Target, a cold-shock protein from Streptomyces: MSQRRSGTVQAVSEGRKEAVIRADEDGADVLAAYAELSGSDGDRPTMRVGERVTYTREEQPRGPVARDIRAAV

Starting design, a 93-residue minibinder: MSAEEAMRLTPEEERRLRRLISPSALSDVKFYAALLKMAKRQARRLGEPFDEEDMERLLRELVEMRGFENQPEIVREIRRVLRRVFEAIARAA

The predicted pose of the binder on its target:
Amino acid sequence: MSQRRSGTVQAVSEGRKEAVIRADEDGADVLAAYAELSGSDGDRPTMRVGERVTYTREEQPRGPVARDIRAAV
Amino acid sequence: MSAEEAMRLTPEEERRLRRLISPSALSDVKFYAALLKMAKRQARRLGEPFDEEDMERLLRELVEMRGFENQPEIVREIRRVLRRVFEAIARAA
């Protein structure tokens, strides 16, 4: 069972449709693709620098990635 | 100065870039600096090389994505920033 994590959006590329999240738990950079954004209008993250988000963390060969990314409430 | 602070754009770098590129393009530069940091640290963790050619490949991708191929002043300034970040990561080893 994947644990929900929290973090803060650190950087955003609209051209790549990706962002970097700084994880609260260890300060690591976690890669976040726009395809992983979840939720409907109002609950969907805006992916602006400084936004608080929740996500599940998946370790991949090239580093951690975020899945099921939601705005923190 | 912490290693993490040295790997971010400095106020001077950000100010200089703001005169040359849009806020959206500046956000892309910040993203690529973070991407460079993550890639170099991961390569170090895995015992794989990550050198100047790899940094130049990321720069070329950004330049092409933003259409800066024929704007040498912009490319030069972005390269300067990414090189400084690349070298700061090496010192943090």
């Amino acid at each position: 069972m994947s644990q929900r994590r929290s973090g803060t959006v650190q950087a955003v590329s609209e051209g790549r449709k990706e962002a970097v999240i700084r994880a609260d738990e260890d300060g690591a950079d976690v890669l976040a693709a726009y395809a992983e954004l979840s939720g409907s209008d109002g609950d969907r993250p805006t992916m602006r620098v400084g936004e608080r988000v929740t996500y599940t963390r998946e370790e991949q060969p090239r580093g951690p990635v975020a899945r099921d990314i939601r705005a923190a409430v | 100065m912490s290693a993490e602070e040295a790997m971010r754009l400095t106020p001077e770098e950000e100010r200089r870039l703001r005169r040359l590129i849009s806020p959206s393009a500046l956000s892309d530069v910040k993203f690529y600096a973070a991407l460079l940091k993550m890639a170099k640290r991961q390569a170090r963790r895995l015992g794989e090389p990550f050198d100047e050619e790899d940094m130049e490949r990321l720069l070329r991708e950004l330049v092409e994505m933003r259409g800066f191929e024929n704007q040498p002043e912009i490319v030069r300034e972005i390269r300067r920033v990414l090189r400084r970040v690349f070298e700061a990561i090496a010192r943090a080893a």

The site lay across the target's strands and adjoining loops. It offered nonpolar surface at Ala11, Val12, Val20 and Leu31, along with polar Ser13 and charged Arg16, Arg22, Asp29 and Arg62. The binder met it mainly with helix 3, and helix 4 reached the loop bearing target Gly15 and Arg16. All structures, and all gains, losses and ties in binding, were computed rather than measured. Each mutant was made from, and compared with, the best design so far, called the baseline.

## Mutant 1: D28Y and M65L

Binder Asp28, in helix 3, hydrogen-bonded to target Ser13, and binder Met65, in helix 4, rested against target Gly15. The bottom line on D28Y with M65L was poorer predicted binding. The mutant could not be placed reliably on the target. Losing the hydrogen bond or the flexible methionine may have hurt, but the two effects were not separated.

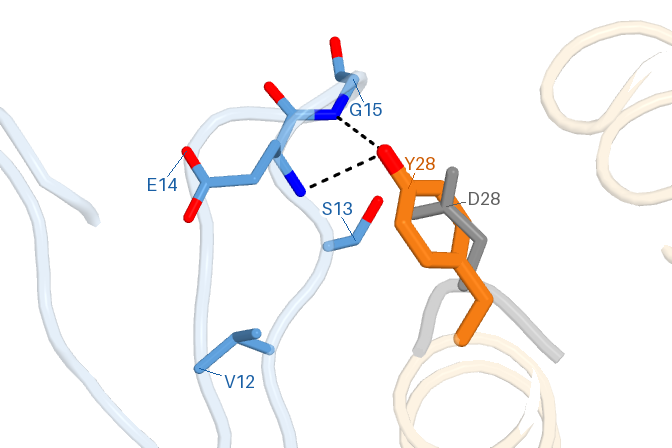
D28Y near target Val12, Ser13, Glu14 and Gly15, with the old side chain gray, the new one orange and target residues blue. Only one of the repeated predictions is pictured each time, with dashes for its possible hydrogen bonds; the text counts only contacts that most of the models share.

## Mutant 2: N70R

Binder Asn70 sat in a loop and made no lasting contact with the target. N70R versus the baseline was about a tie in predicted binding. Arginine found no partner either, which probably explained why the added charge mattered so little.

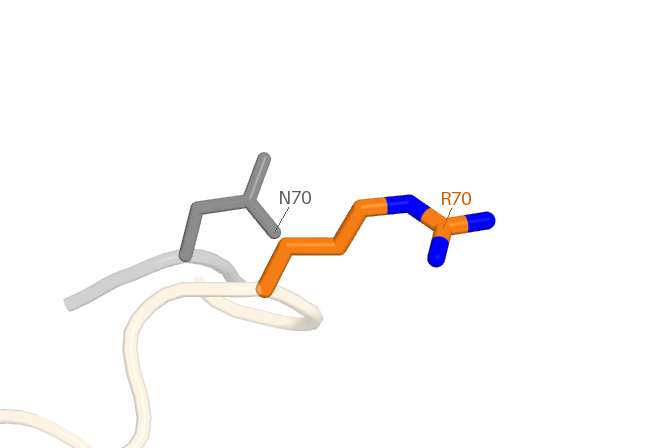
N70R, with no target residue near enough to be drawn.

## Mutant 3: E61M

Binder Glu61, in helix 4, formed a salt bridge with target Arg16. With E61M, the binder was predicted to bind far less strongly. No dependable bound arrangement emerged. Methionine has a similar reach to glutamate but no charge, so the lost ion pair was a likely cause.

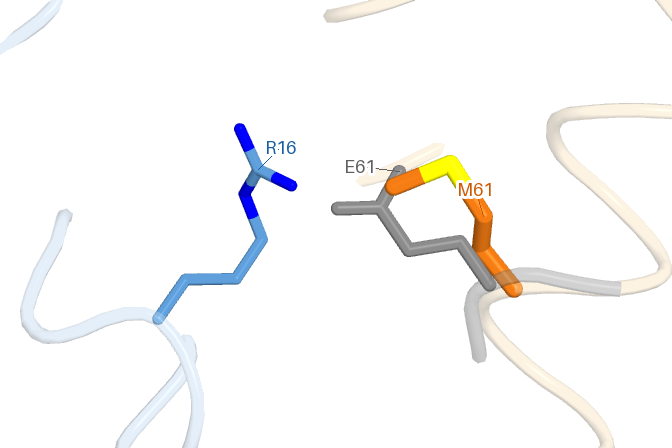
E61M beside target Arg16.

## Mutant 4: F31T

Binder Phe31, in helix 3, lay against target Ala11, Val12, Ser13, Arg16, Glu18, Ala19, Val20 and Leu31. In the modelled complex, the F31T mutant bound less favorably than the baseline. Threonine reached only target Ser13, and the binder shifted. Its Leu35 now met target Arg16 and Leu31, its Arg45 met target Pro61, and its Met38 left target Val20. These new contacts apparently could not make up for the broad aromatic ring.

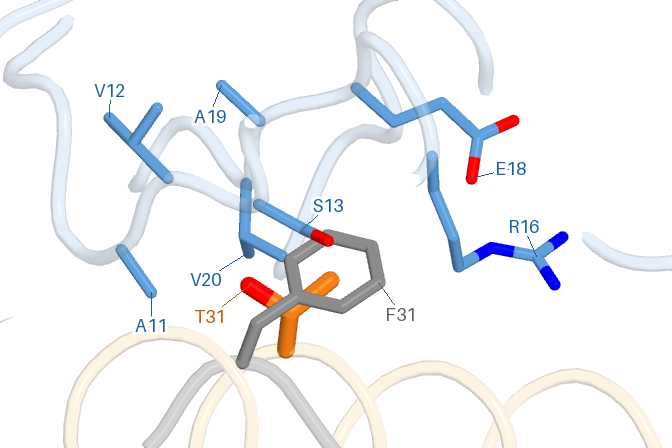
F31T with target Ala11 to Ser13, Arg16 and Glu18 to Val20.

## Mutant 5: E4N

Binder Glu4, in helix 1, sat near another negative charge, target Asp29. The net result of E4N was essentially unchanged predicted binding. Asparagine removed the like-charge pairing and only grazed target Gly27, suggesting that the repulsion had cost little.

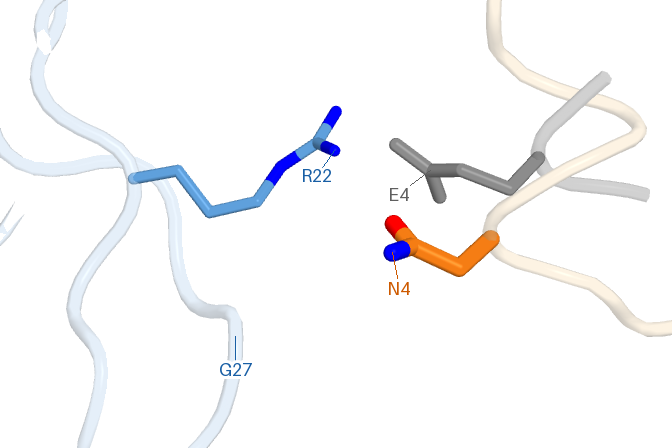
E4N with target Arg22 and Gly27.

## Mutant 6: E4V and L35I

Binder Glu4, near target Asp29, was replaced along with binder Leu35, which brushed target Arg16 from helix 3. For E4V with L35I versus the baseline, the predicted advantage went to the baseline. The valine skimmed target Gly27, the isoleucine stayed marginal at target Arg16, and binder Met38 lost its packing against target Val20. Both new residues are beta-branched and may have suited their helices less well, though neither was tested alone.

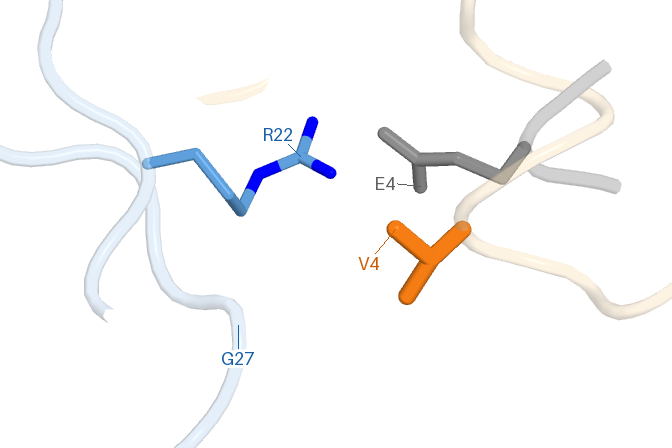
E4V with target Arg22 and Gly27.

## Mutant 7: A34V

Binder Ala34, in helix 3, scarcely reached target Val20. With A34V, the binder was predicted to bind far more strongly. Valine packed against that target side chain, although binder Phe31 lost contact with target Leu31. The two added methyl groups probably filled a gap over nonpolar surface, outweighing valine's weaker preference for helices. This mutant replaced the starting design as the baseline.

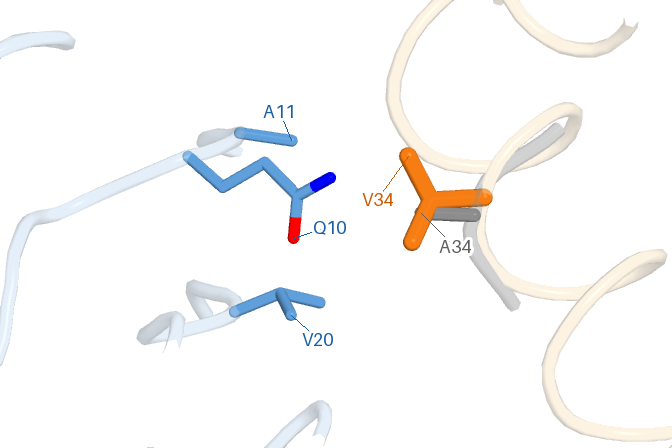
A34V with target Gln10, Ala11 and Val20.

## Mutant 8: M7S and Q42R

Binder Met7, in helix 1, grazed target Gln10, and binder Gln42, in helix 3, leaned on target Arg62. In the modelled complex, the mutant with M7S and Q42R bound about as favorably as the baseline, and it was not kept. The serine had no stable contact, while the arginine stayed against target Arg62 and hydrogen-bonded to the backbone of target Pro61. Either both replacements mattered little or their effects cancelled.

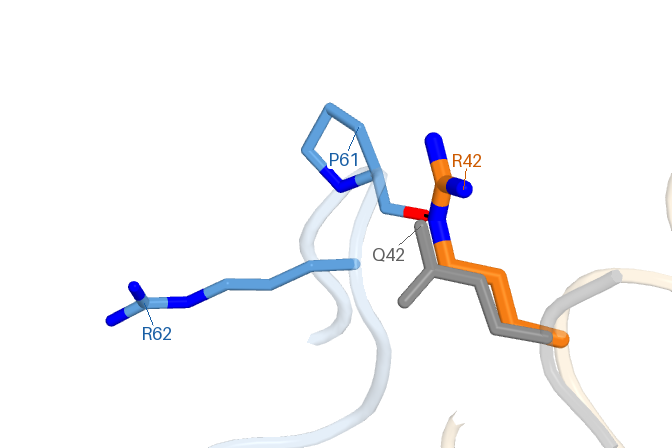
Q42R with target Pro61 and Arg62.

## Mutant 9: K37H

Binder Lys37, in helix 3, made a salt bridge with target Asp29. The bottom line on K37H was weaker predicted binding. Histidine offered that aspartate a hydrogen bond instead, and binder Glu4 and Arg8 no longer sat near the like charges of target Asp29 and Arg22. Even with that relief, a shorter, mostly neutral side chain seemed a poor substitute for lysine.

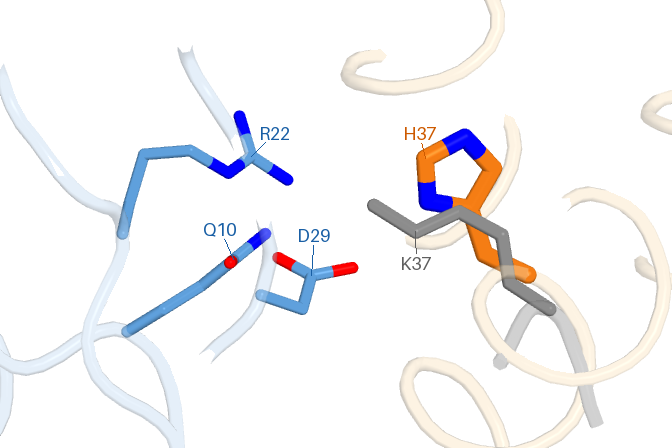
K37H with target Gln10, Arg22 and Asp29.

## Mutant 10: F31M

In this baseline, binder Phe31 covered target Ala11 to Ser13 and Glu18 to Val20. F31M versus the baseline came out in the baseline's favor for predicted binding. Methionine touched the same residues, so the contacts alone did not explain the loss. A flexible chain may have fitted less snugly than a flat, rigid ring.

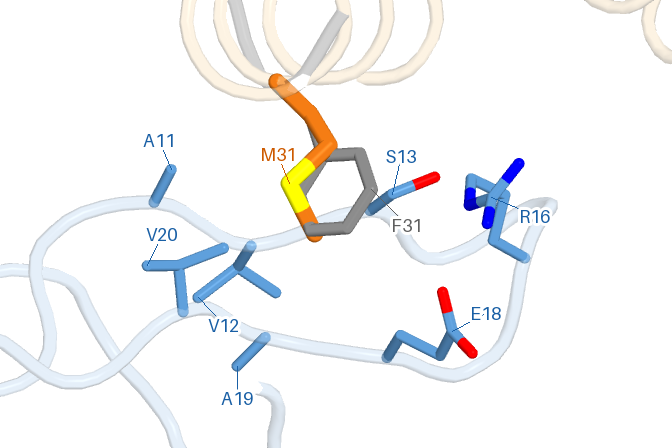
F31M with target Ala11 to Ser13, Arg16 and Glu18 to Val20.

## Mutant 11: S27V and R41W

In helix 3, binder Ser27 hydrogen-bonded to the backbone of target Val12, and binder Arg41 formed a salt bridge with target Asp29. With S27V and R41W, the binder was expected to bind far less strongly. The valine packed against target Val12 without the hydrogen bond, and the tryptophan found no steady partner. Binder Lys37 also replaced binder Arg8 as the like charge near target Arg22. Giving up two polar interactions probably hurt, in unknown proportions.

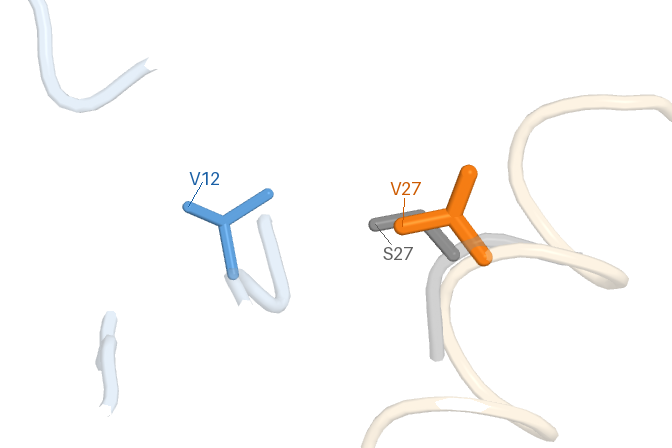
S27V beside target Val12.

## Mutant 12: M7R and Q42Y

Binder Met7 lightly touched target Gln10, and binder Gln42 lay against target Arg62. In the computed comparison, the mutant with M7R and Q42Y bound far less favorably than the baseline. Its position on the target was too uncertain to assign contacts. A bulky ring by the target loop or a new charge on helix 1 could have been responsible.

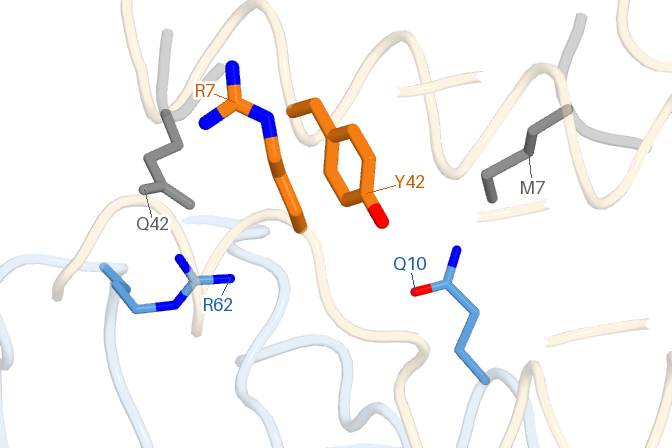
Q42Y and M7R, laid onto the earlier design's pose, with target Gln10 and Arg62.

## Mutant 13: D28Y and M38V

Binder Asp28 hydrogen-bonded to target Ser13, while binder Met38, also in helix 3, spanned target Val20, Asp29 and Leu31. The net result of D28Y with M38V was much poorer predicted binding. The tyrosine lost the hydrogen bond and rested on target Gly15, and the shorter valine no longer reached target Leu31. Both mutants containing D28Y lost ground, which cast suspicion on it, but each carried a second replacement.

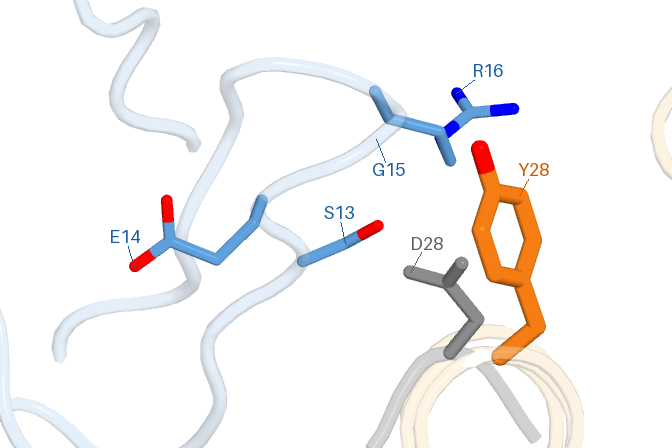
D28Y with target Ser13, Glu14, Gly15 and Arg16.

## Mutant 14: F31N

The ring of binder Phe31 lay across the target strands around Val12 and Ala19. For F31N versus the baseline, a large predicted advantage went to the baseline. The mutant had no trustworthy placement. A small polar amide probably could not cover this surface and would have been costly to bury.

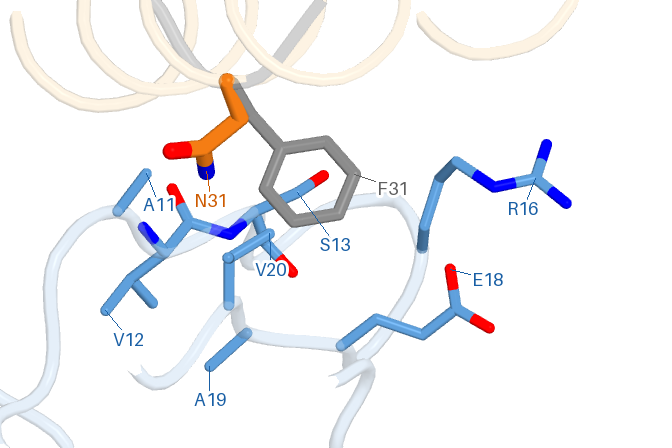
F31N, laid onto the earlier design's pose, with target Ala11 to Ser13, Arg16 and Glu18 to Val20.

## Mutant 15: S27A and E61M

Binder Ser27 hydrogen-bonded to the backbone of target Val12, while binder Glu61 only brushed target Arg16 in this baseline. With S27A and E61M, the binder was predicted to bind much less strongly. Each new residue merely grazed its predecessor's partner, though binder Gln42 gained a hydrogen bond to the backbone of target Pro61. The missing serine hydroxyl may have contributed, but E61M alone had already been very damaging in the starting design.

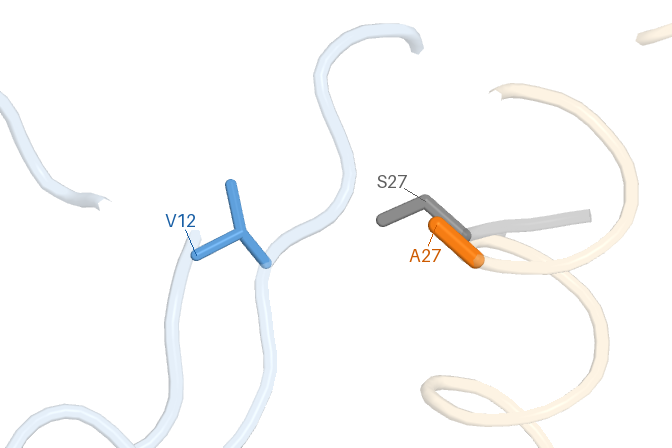
S27A beside target Val12.

## Mutant 16: F31Y

Binder Phe31 packed across target Ala11 to Ser13 and Glu18 to Val20, and F31Y added a hydroxyl to its ring. In the modelled complex, this mutant bound less favorably than the baseline. Tyrosine kept those contacts, reached target Arg16 and hydrogen-bonded to target Glu18, so the contacts gave no evident reason for the loss. Stripping water from the hydroxyl may have cost more than the new bond returned.

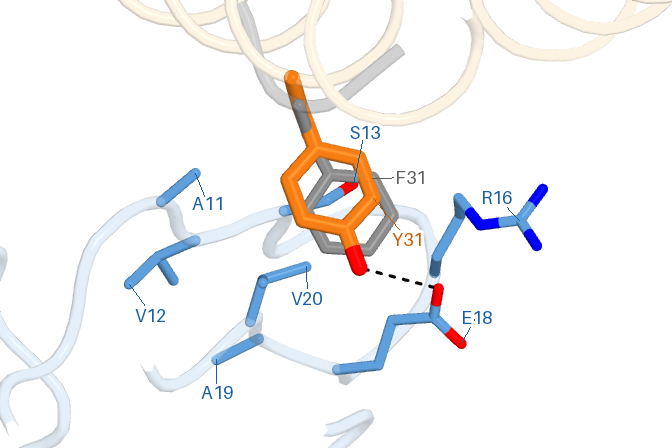
F31Y with target Ala11 to Ser13, Arg16 and Glu18 to Val20.

## Mutant 17: M7S and D54E

Binder Met7 grazed target Gln10, and binder Asp54, in helix 4, had no persistent target contact. The bottom line on M7S with D54E was improved predicted binding, and the mutant became the baseline. Neither new residue steadily touched the target, so their contacts did not explain the gain. Glutamate favors helices more than aspartate does and may have steadied helix 4, but neither replacement was tested alone.

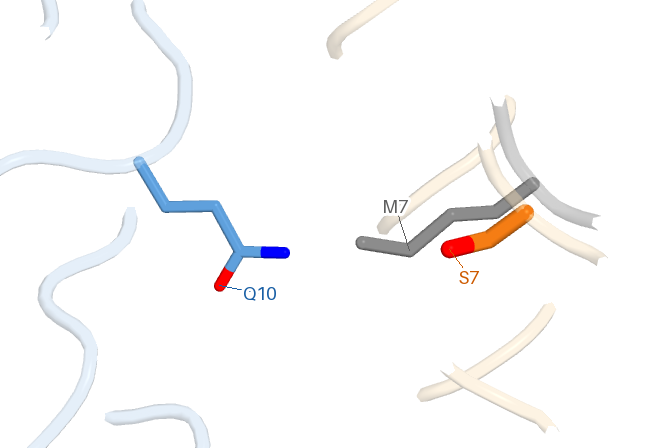
M7S with target Gln10.

## The resulting design

The best design carried A34V, M7S and D54E. It was predicted to bind far better than the start, with a confidently modelled interface.

Final sequence: MSAEEASRLTPEEERRLRRLISPSALSDVKFYAVLLKMAKRQARRLGEPFDEEEMERLLRELVEMRGFENQPEIVREIRRVLRRVFEAIARAA

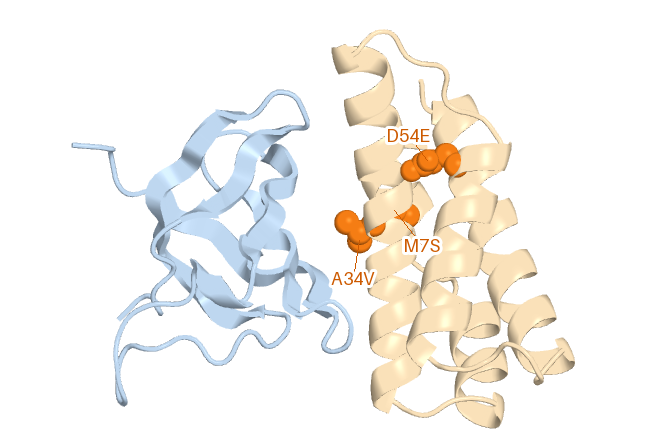
The whole final complex, with the target pale blue, the binder pale orange and side chains that differ from the start as orange spheres.

## What this target wants

The predictions favored a nonpolar face on binder helix 3: Phe31 spread across the target strands, with Val34 and the long Met38 against target Val20. Enlarging position 34 from alanine to valine gave the one large gain. At position 31, phenylalanine beat threonine, methionine, asparagine and even tyrosine.

Around that face, the favored designs kept complementary polar groups. Binder Lys37 paired with target Asp29, and binder Glu61 with target Arg16. Binder Ser27 and Asp28 supplied hydrogen bonds to target Val12 and Ser13, although the evidence for them, as for binder Met38 and Arg41, came only from double replacements.

The predictions argued against neutralizing those salt bridges or altering the phenyl ring and, less certainly, against bulky aromatics at binder positions 28, 41 and 42. They did not reliably reward an extra hydrogen bond or the removal of a nearby like charge.